# Minibinder substitutions against ribonuclease VapC

The target is ribonuclease VapC from an uncultured Sulfurovum species. Its site is mostly helical, with greasy patches among charged and polar side chains.

Target sequence: MIYLDTNVLIYATLSSVDTASQQEKAIEILKELIDNDELLLSNLNLLEYTFVMNKAQEDSNKIENALELFQTFVQDETKGFNLDLMKMLNNDYAYKNSFDLYHVAFAKHNQCQKIFTFDKGFKKFIDICEIEIDIL

Starting binder, 78 residues: RRRLLRFRSAEERREFRRALREASRIESIEALRRFFNREARYFNRRFGQDYDRLFNFAYNFYRNWLQIERFRRRRRRQ

The two are predicted to dock like this:
């Protein structure tokens, strides 16, 4: 399974982006993972997507339809995730990266091979997990 | 208030994922529209909810990808 940071979902569906190449790349990844049955998402993806797209003033119908599509790839948190999350948060002394560390903990808990993200800030997590982090 | 569509079973979720996988191989915008319209009717009949809006969004997503790919191919050949 391959996990997506929420910004990949946002770029794939945002009405206007500064560069078409970022949106093309996000769509390509999303379709490839769907085609291969490798896509994993979390409930945090749904929450972050809703918040960001609403703040960007995207159409409410579009947001609703995107959530309905994305939910089919969401797994619920399973037994032991709370412990894995707490272990991951112990690496965040200033508590500045808690949502990003949720994504890393969730991907690790589900034994994901890779995380895709546009956020270069994910580089700091390479040394605290065994998951390949692919920065787009 | 709008009600979000919820998949009621693992079967519904697998069938929707199957539809998206099959759609990824369609290269005609017209065939893509017909495919998603057929899938929406199948889902509505089988699972007893209104899936028309969900499949219309999926169509718009896949159509936009096909349009981008067509423009890239045409530019590279020139």
């Amino acid at each position: 399974m391959i996990y997506l940071d929420t910004n990949v979902l946002i770029y794939a569906t945002l009405s206007s982006v500064d560069t078409a190449s970022q949106q093309e790349k996000a769509i390509e990844i999303l379709k490839e993972l769907i085609d291969n049955d490798e896509l994993l998402l979390s409930n945090l993806n749904l929450l972050e997507y809703t918040f960001v797209m609403n703040k960007a003033q995207e159409d409410s119908n579009k947001i609703e339809n995107a959530l309905e599509l994305f939910q089919t790839f969401v797994q619920d948190e399973t037994k032991g995730f709370n412990l894995d999350l707490m272990k991951m948060l112990n690496n965040d002394y200033a508590y500045k990266n808690s949502f990003d560390l949720y994504h890393v903990a969730f991907a690790k808990h589900n034994q994901c091979q890779k995380i895709f993200t546009f956020d270069k800030g994910f580089k700091k997590f390479i040394d605290i997990c065994e998951i390949e982090i692919d920065i787009l | 208030r709008r009600r979000l569509l919820r998949f009621r079973s693992a079967e519904e979720r697998r069938e929707f994922r199957r539809a998206l996988r099959e759609a990824s191989r369609i290269e005609s915008i017209e065939a893509l529209r017909r495919f998603f319209n057929r899938e929406a009717r199948y889902f509505n009949r089988r699972f007893g909810q209104d899936y028309d809006r969900l499949f219309n969004f999926a169509y718009n997503f896949y159509r936009n990808w096909l349009q981008i790919e067509r423009f890239r191919r045409r530019r590279r050949r020139q």

All structures and binding changes here are computed, not measured. Each candidate is made from and compared with the template, the best design so far.

## The binder's N-terminal loop and helix 1

Q: What do R2Y and R13W do together? Binder Arg2 grazes target Glu64, while Arg13 rests on target Thr72 and hydrogen-bonds to the backbone of Gln71, Thr72 and Val74.

A: The candidate comes out far behind in the prediction, with no reliable pose. Tryptophan probably cannot reproduce arginine's backbone bonds, though either substitution could be responsible.

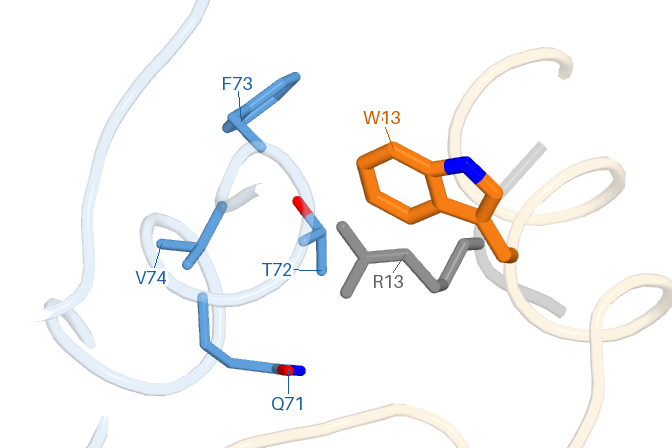
R13W beside target Gln71, Thr72, Phe73 and Val74, with the old side chain gray, the new orange and the target blue. Dashes in these pictures mark polar contacts in a single prediction; the discussion ignores those that don't recur across predictions.

Q: What about R13Y alone, replacing that same backbone-binding arginine?

A: This is expected to be a weaker binder, and its placement is uncertain. Tyrosine, like tryptophan, has fewer hydrogen-bond donors to offer the target's carbonyls.

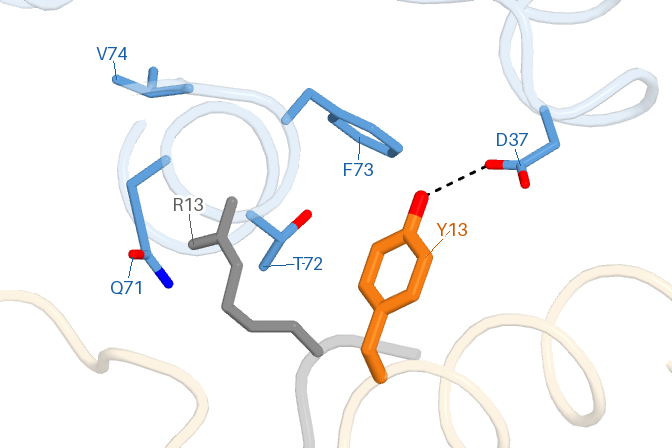
R13Y with target Asp37, Gln71, Thr72, Phe73 and Val74.

## The binder's helix 3

Q: How does F57L fare, where binder Phe57 lies against target Asn65 and Ala66?

A: The predicted effect is strongly negative. No dependable pose emerges; leucine may be too small to cover the surface the ring does.

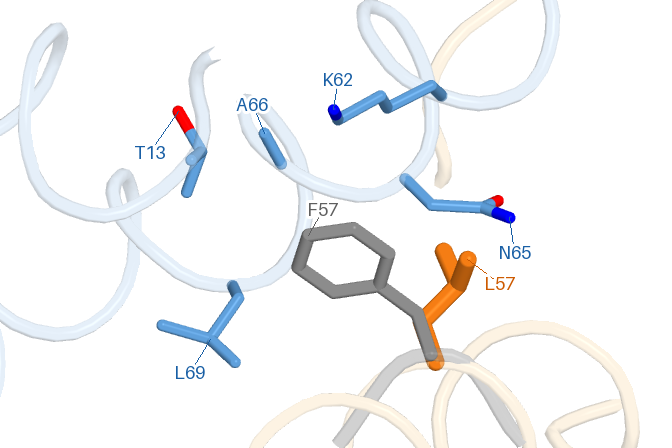
F57L laid onto the template's pose, with target Thr13, Lys62, Asn65, Ala66 and Leu69.

Q: Binder Arg53 hydrogen-bonds to target Asn61. What follows from R53L?

A: It is expected to hurt badly, leaving the binding mode unresolved. Leucine's side chain cannot form that bond, which may contribute.

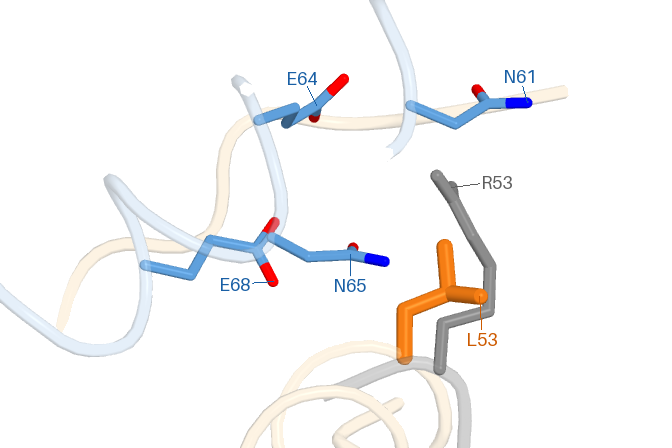
R53L with target Asn61, Glu64, Asn65 and Glu68.

Q: And R53T, giving the partner of target Asn61 a short polar side chain?

A: This is predicted to be deleterious, though less so, again without a settled pose. Threonine may lack the reach needed in this template.

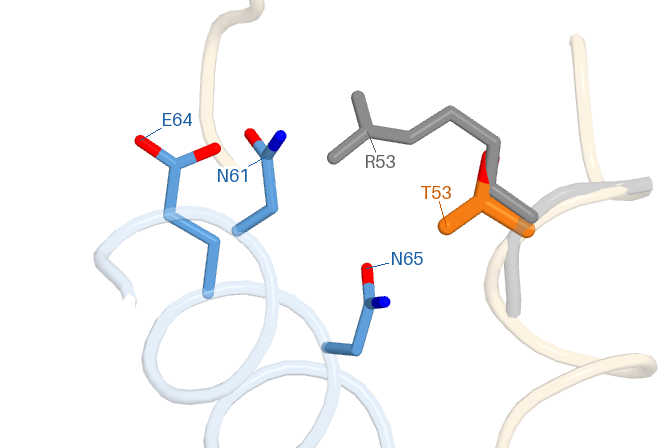
R53T with target Asn61, Glu64 and Asn65.

Q: What does A58P do, given that binder Ala58 has no consistent target contact?

A: It comes out ahead in the prediction and becomes the template. Pro58 only brushes target Leu69. Binder Phe57, Phe61 and Ile68 gain contacts with target Glu64, Phe70 and Gln23 respectively, while some with target Gln71 and Asp35 disappear. Proline tends to bend helices, so it may reposition its neighbors.

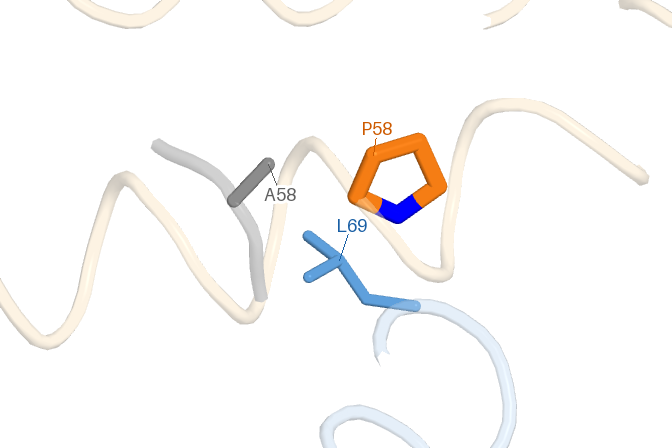
A58P with target Leu69.

## The loop and the helices behind it

Q: Binder Leu4 leans on target Glu68. What is the effect of L4R?

A: The predicted effect is positive, and Arg4 is carried forward. It forms salt bridges with target Glu64 and Glu68, plausibly outweighing a bridge lost between binder Arg76 and target Glu24.

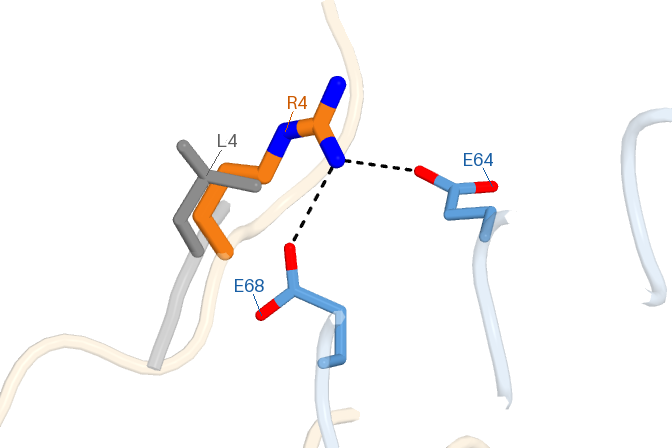
L4R with target Glu64 and Glu68.

Q: Binder Arg53 now has no lasting target contact. How does R53G fare?

A: A much weaker binder is expected, with no trustworthy pose. Contacts do not explain this, though glycine can loosen a helix.

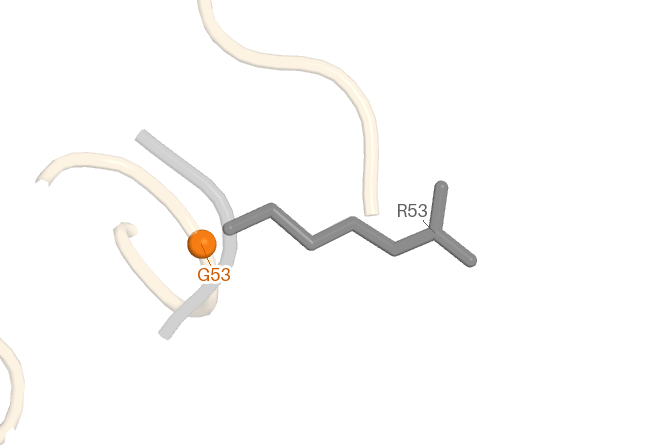
R53G laid onto the template's pose, with no target residue near enough to draw.

Q: What about R4K, where binder Arg4 pairs with target Glu64 and Glu68?

A: It falls far behind in the prediction and cannot be placed reliably. Charge alone seems insufficient; arginine's broad tip may span the two acids better.

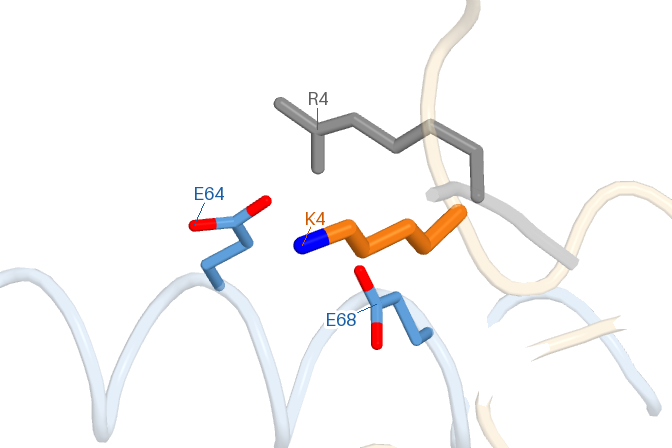
R4K with target Glu64 and Glu68.

Q: How do R17M and F61Y combine? Binder Arg17 touches target Phe73, and binder Phe61 sits against target Thr13, Ala66, Leu69 and Phe70.

A: The pair is predicted to be highly deleterious, with an uncertain pose. A hydroxyl may suit that greasy patch poorly, but the two effects cannot be separated.

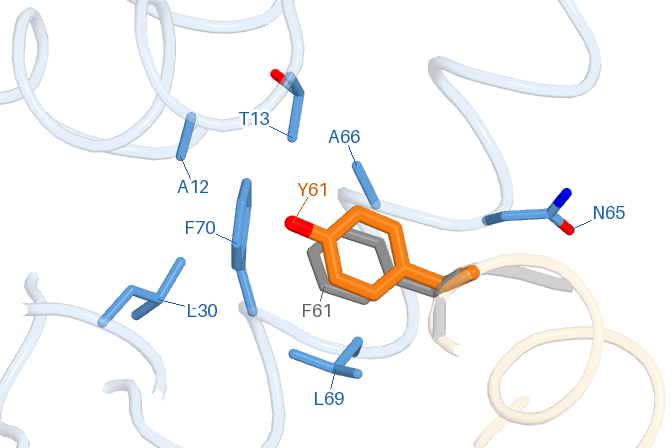
F61Y laid onto the template's pose, with target Ala12, Thr13, Leu30, Asn65, Ala66, Leu69 and Phe70.

Q: What happens with F7I plus R53G? Binder Phe7 rests on target Thr72, and Arg53 still lacks a regular partner.

A: A stronger binder is expected, and both substitutions enter the template. The pose shifts: Ile7 nestles against target Glu68 and Thr72, and its backbone hydrogen-bonds to Glu68 and Gln71. Binder Arg13 regains its bond to target Gln71, Arg4 loses its salt bridges, and Gly53 stays unengaged. Since R53G alone scores so poorly, isoleucine appears to make the difference, perhaps by letting the loop lie closer.

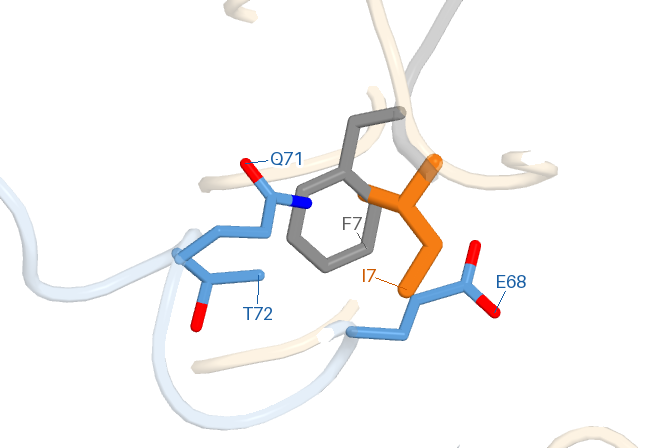
F7I with target Glu68, Gln71 and Thr72, the old binder laid onto the new pose.

Q: What do R3E and I7F yield? Binder Arg3 skims target Glu64, while Ile7 engages target Glu68, Gln71 and Thr72.

A: The predicted effect is sharply negative, and no clear pose remains. This restores the Phe7 and Gly53 pairing seen earlier, though charge repulsion at Glu3 could also contribute.

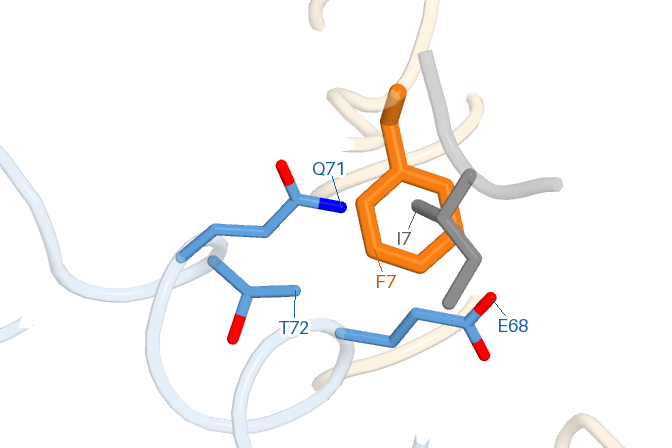
I7F with target Glu68, Gln71 and Thr72.

Q: Binder Arg6 hydrogen-bonds to target Asn65 and holds Glu68 through its backbone and a salt bridge. What does R6E do?

A: It is expected to hurt greatly, leaving the placement in doubt. This template may depend on a charge pairing that glutamate turns into repulsion.

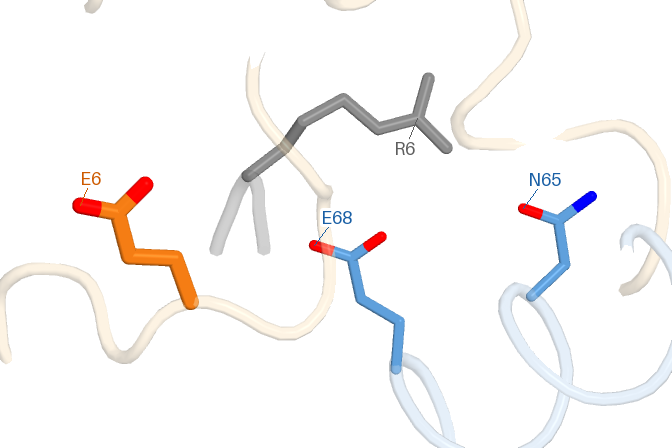
R6E laid onto the template's pose, with target Asn65 and Glu68.

## Around the target's Lys31, Asp35 and Asp37

Q: How does S24G fare, with binder Ser24 lying against target Asp35?

A: It is predicted to be beneficial and joins the template. The Gly24 backbone hydrogen-bonds to target Lys31, possibly because removing the side chain allows a closer approach.

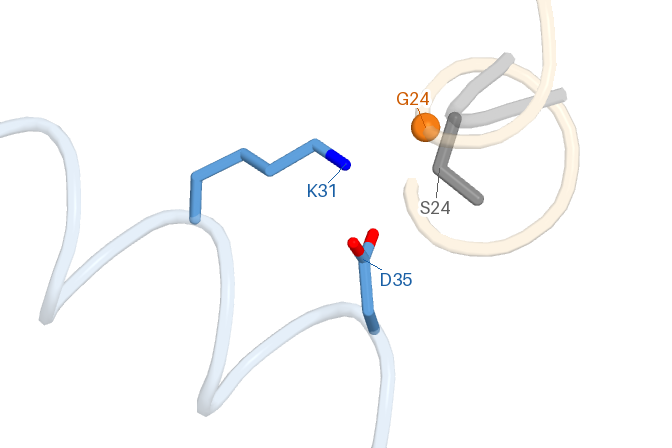
S24G with target Lys31 and Asp35.

Q: What about P58A with W65Y? Binder Pro58 now contacts target Leu69, and Trp65 covers target Ile27, Glu28 and Lys31.

A: The candidate comes out ahead in the prediction, so both are kept. Tyr65 has the same neighbors, and Ala58 just grazes target Leu69. Binder Arg17 gains a salt bridge to target Asp37 and Gly53 a backbone bond to target Asn65, while Gly24 loses its bond. Helix 3 may sit better, but neither substitution can be credited alone.

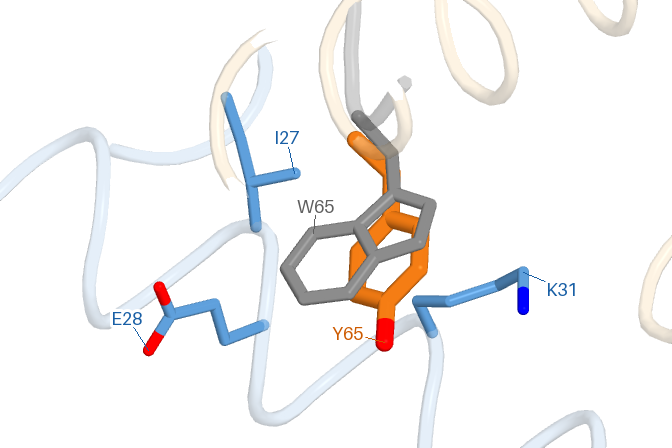
W65Y with target Ile27, Glu28 and Lys31.

Q: What comes of R6E with R17K? Binder Arg6 engages target Asn65 and Glu68; Arg17 bridges to target Asp37, bonds to Thr72's backbone and touches Thr72 and Phe73.

A: The pair is predicted to be neutral, and the template stays. Lys17 keeps the bridge and packing but not the backbone bond. Glu6 disengages and binder Ile7 loses its backbone bonds, while Leu5 gains one to target Glu68. That rearrangement may compensate, so the cost of R6E seems to depend on context.

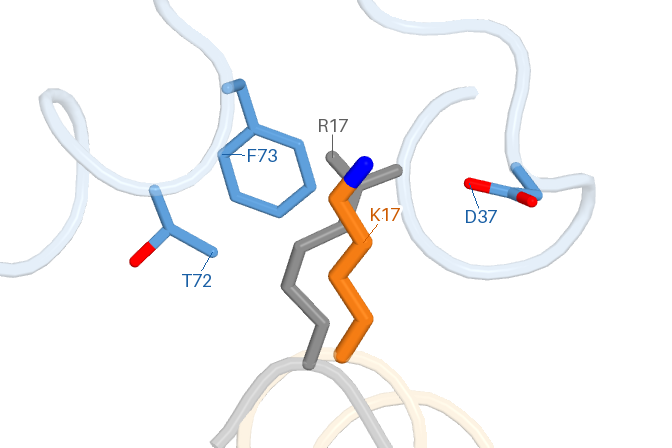
R17K with target Asp37, Thr72 and Phe73.

## What the target wants

The best design carries L4R, F7I, S24G, R53G and W65Y, and is predicted to bind far more strongly than the start.

Final sequence: RRRRLRIRSAEERREFRRALREAGRIESIEALRRFFNREARYFNRRFGQDYDGLFNFAYNFYRNYLQIERFRRRRRRQ

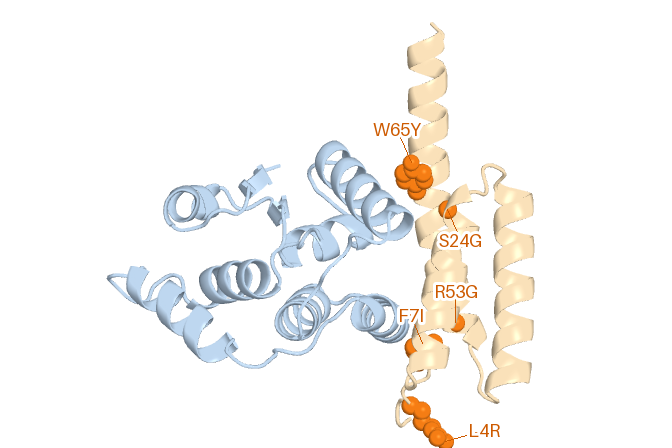
The final complex, with the target pale blue, the binder pale orange and side chains differing from the start as orange spheres.

The predictions favor an arginine-rich binder loop beside target Glu64 and Glu68, with Ile7 supplying packing and backbone bonds. In binder helix 1, they favor Arg13 against the target backbone around Thr72, a positive residue at 17 facing target Asp37, and glycine at 24.

Hydrophobic packing in the modelled interface comes from binder Phe16, Leu20 and Phe57 around target Leu69, and binder Phe61, Tyr65 and Ile68 around target Ile27. Only some of these positions are tested.

The predictions disfavor aromatics at binder position 13, leucine at 57, lysine at 4 and, in some contexts, acids in the loop. Replacing Arg53 is unfavorable alone, with glycine tolerated only alongside Ile7, so a residue without target contacts is not necessarily free to change.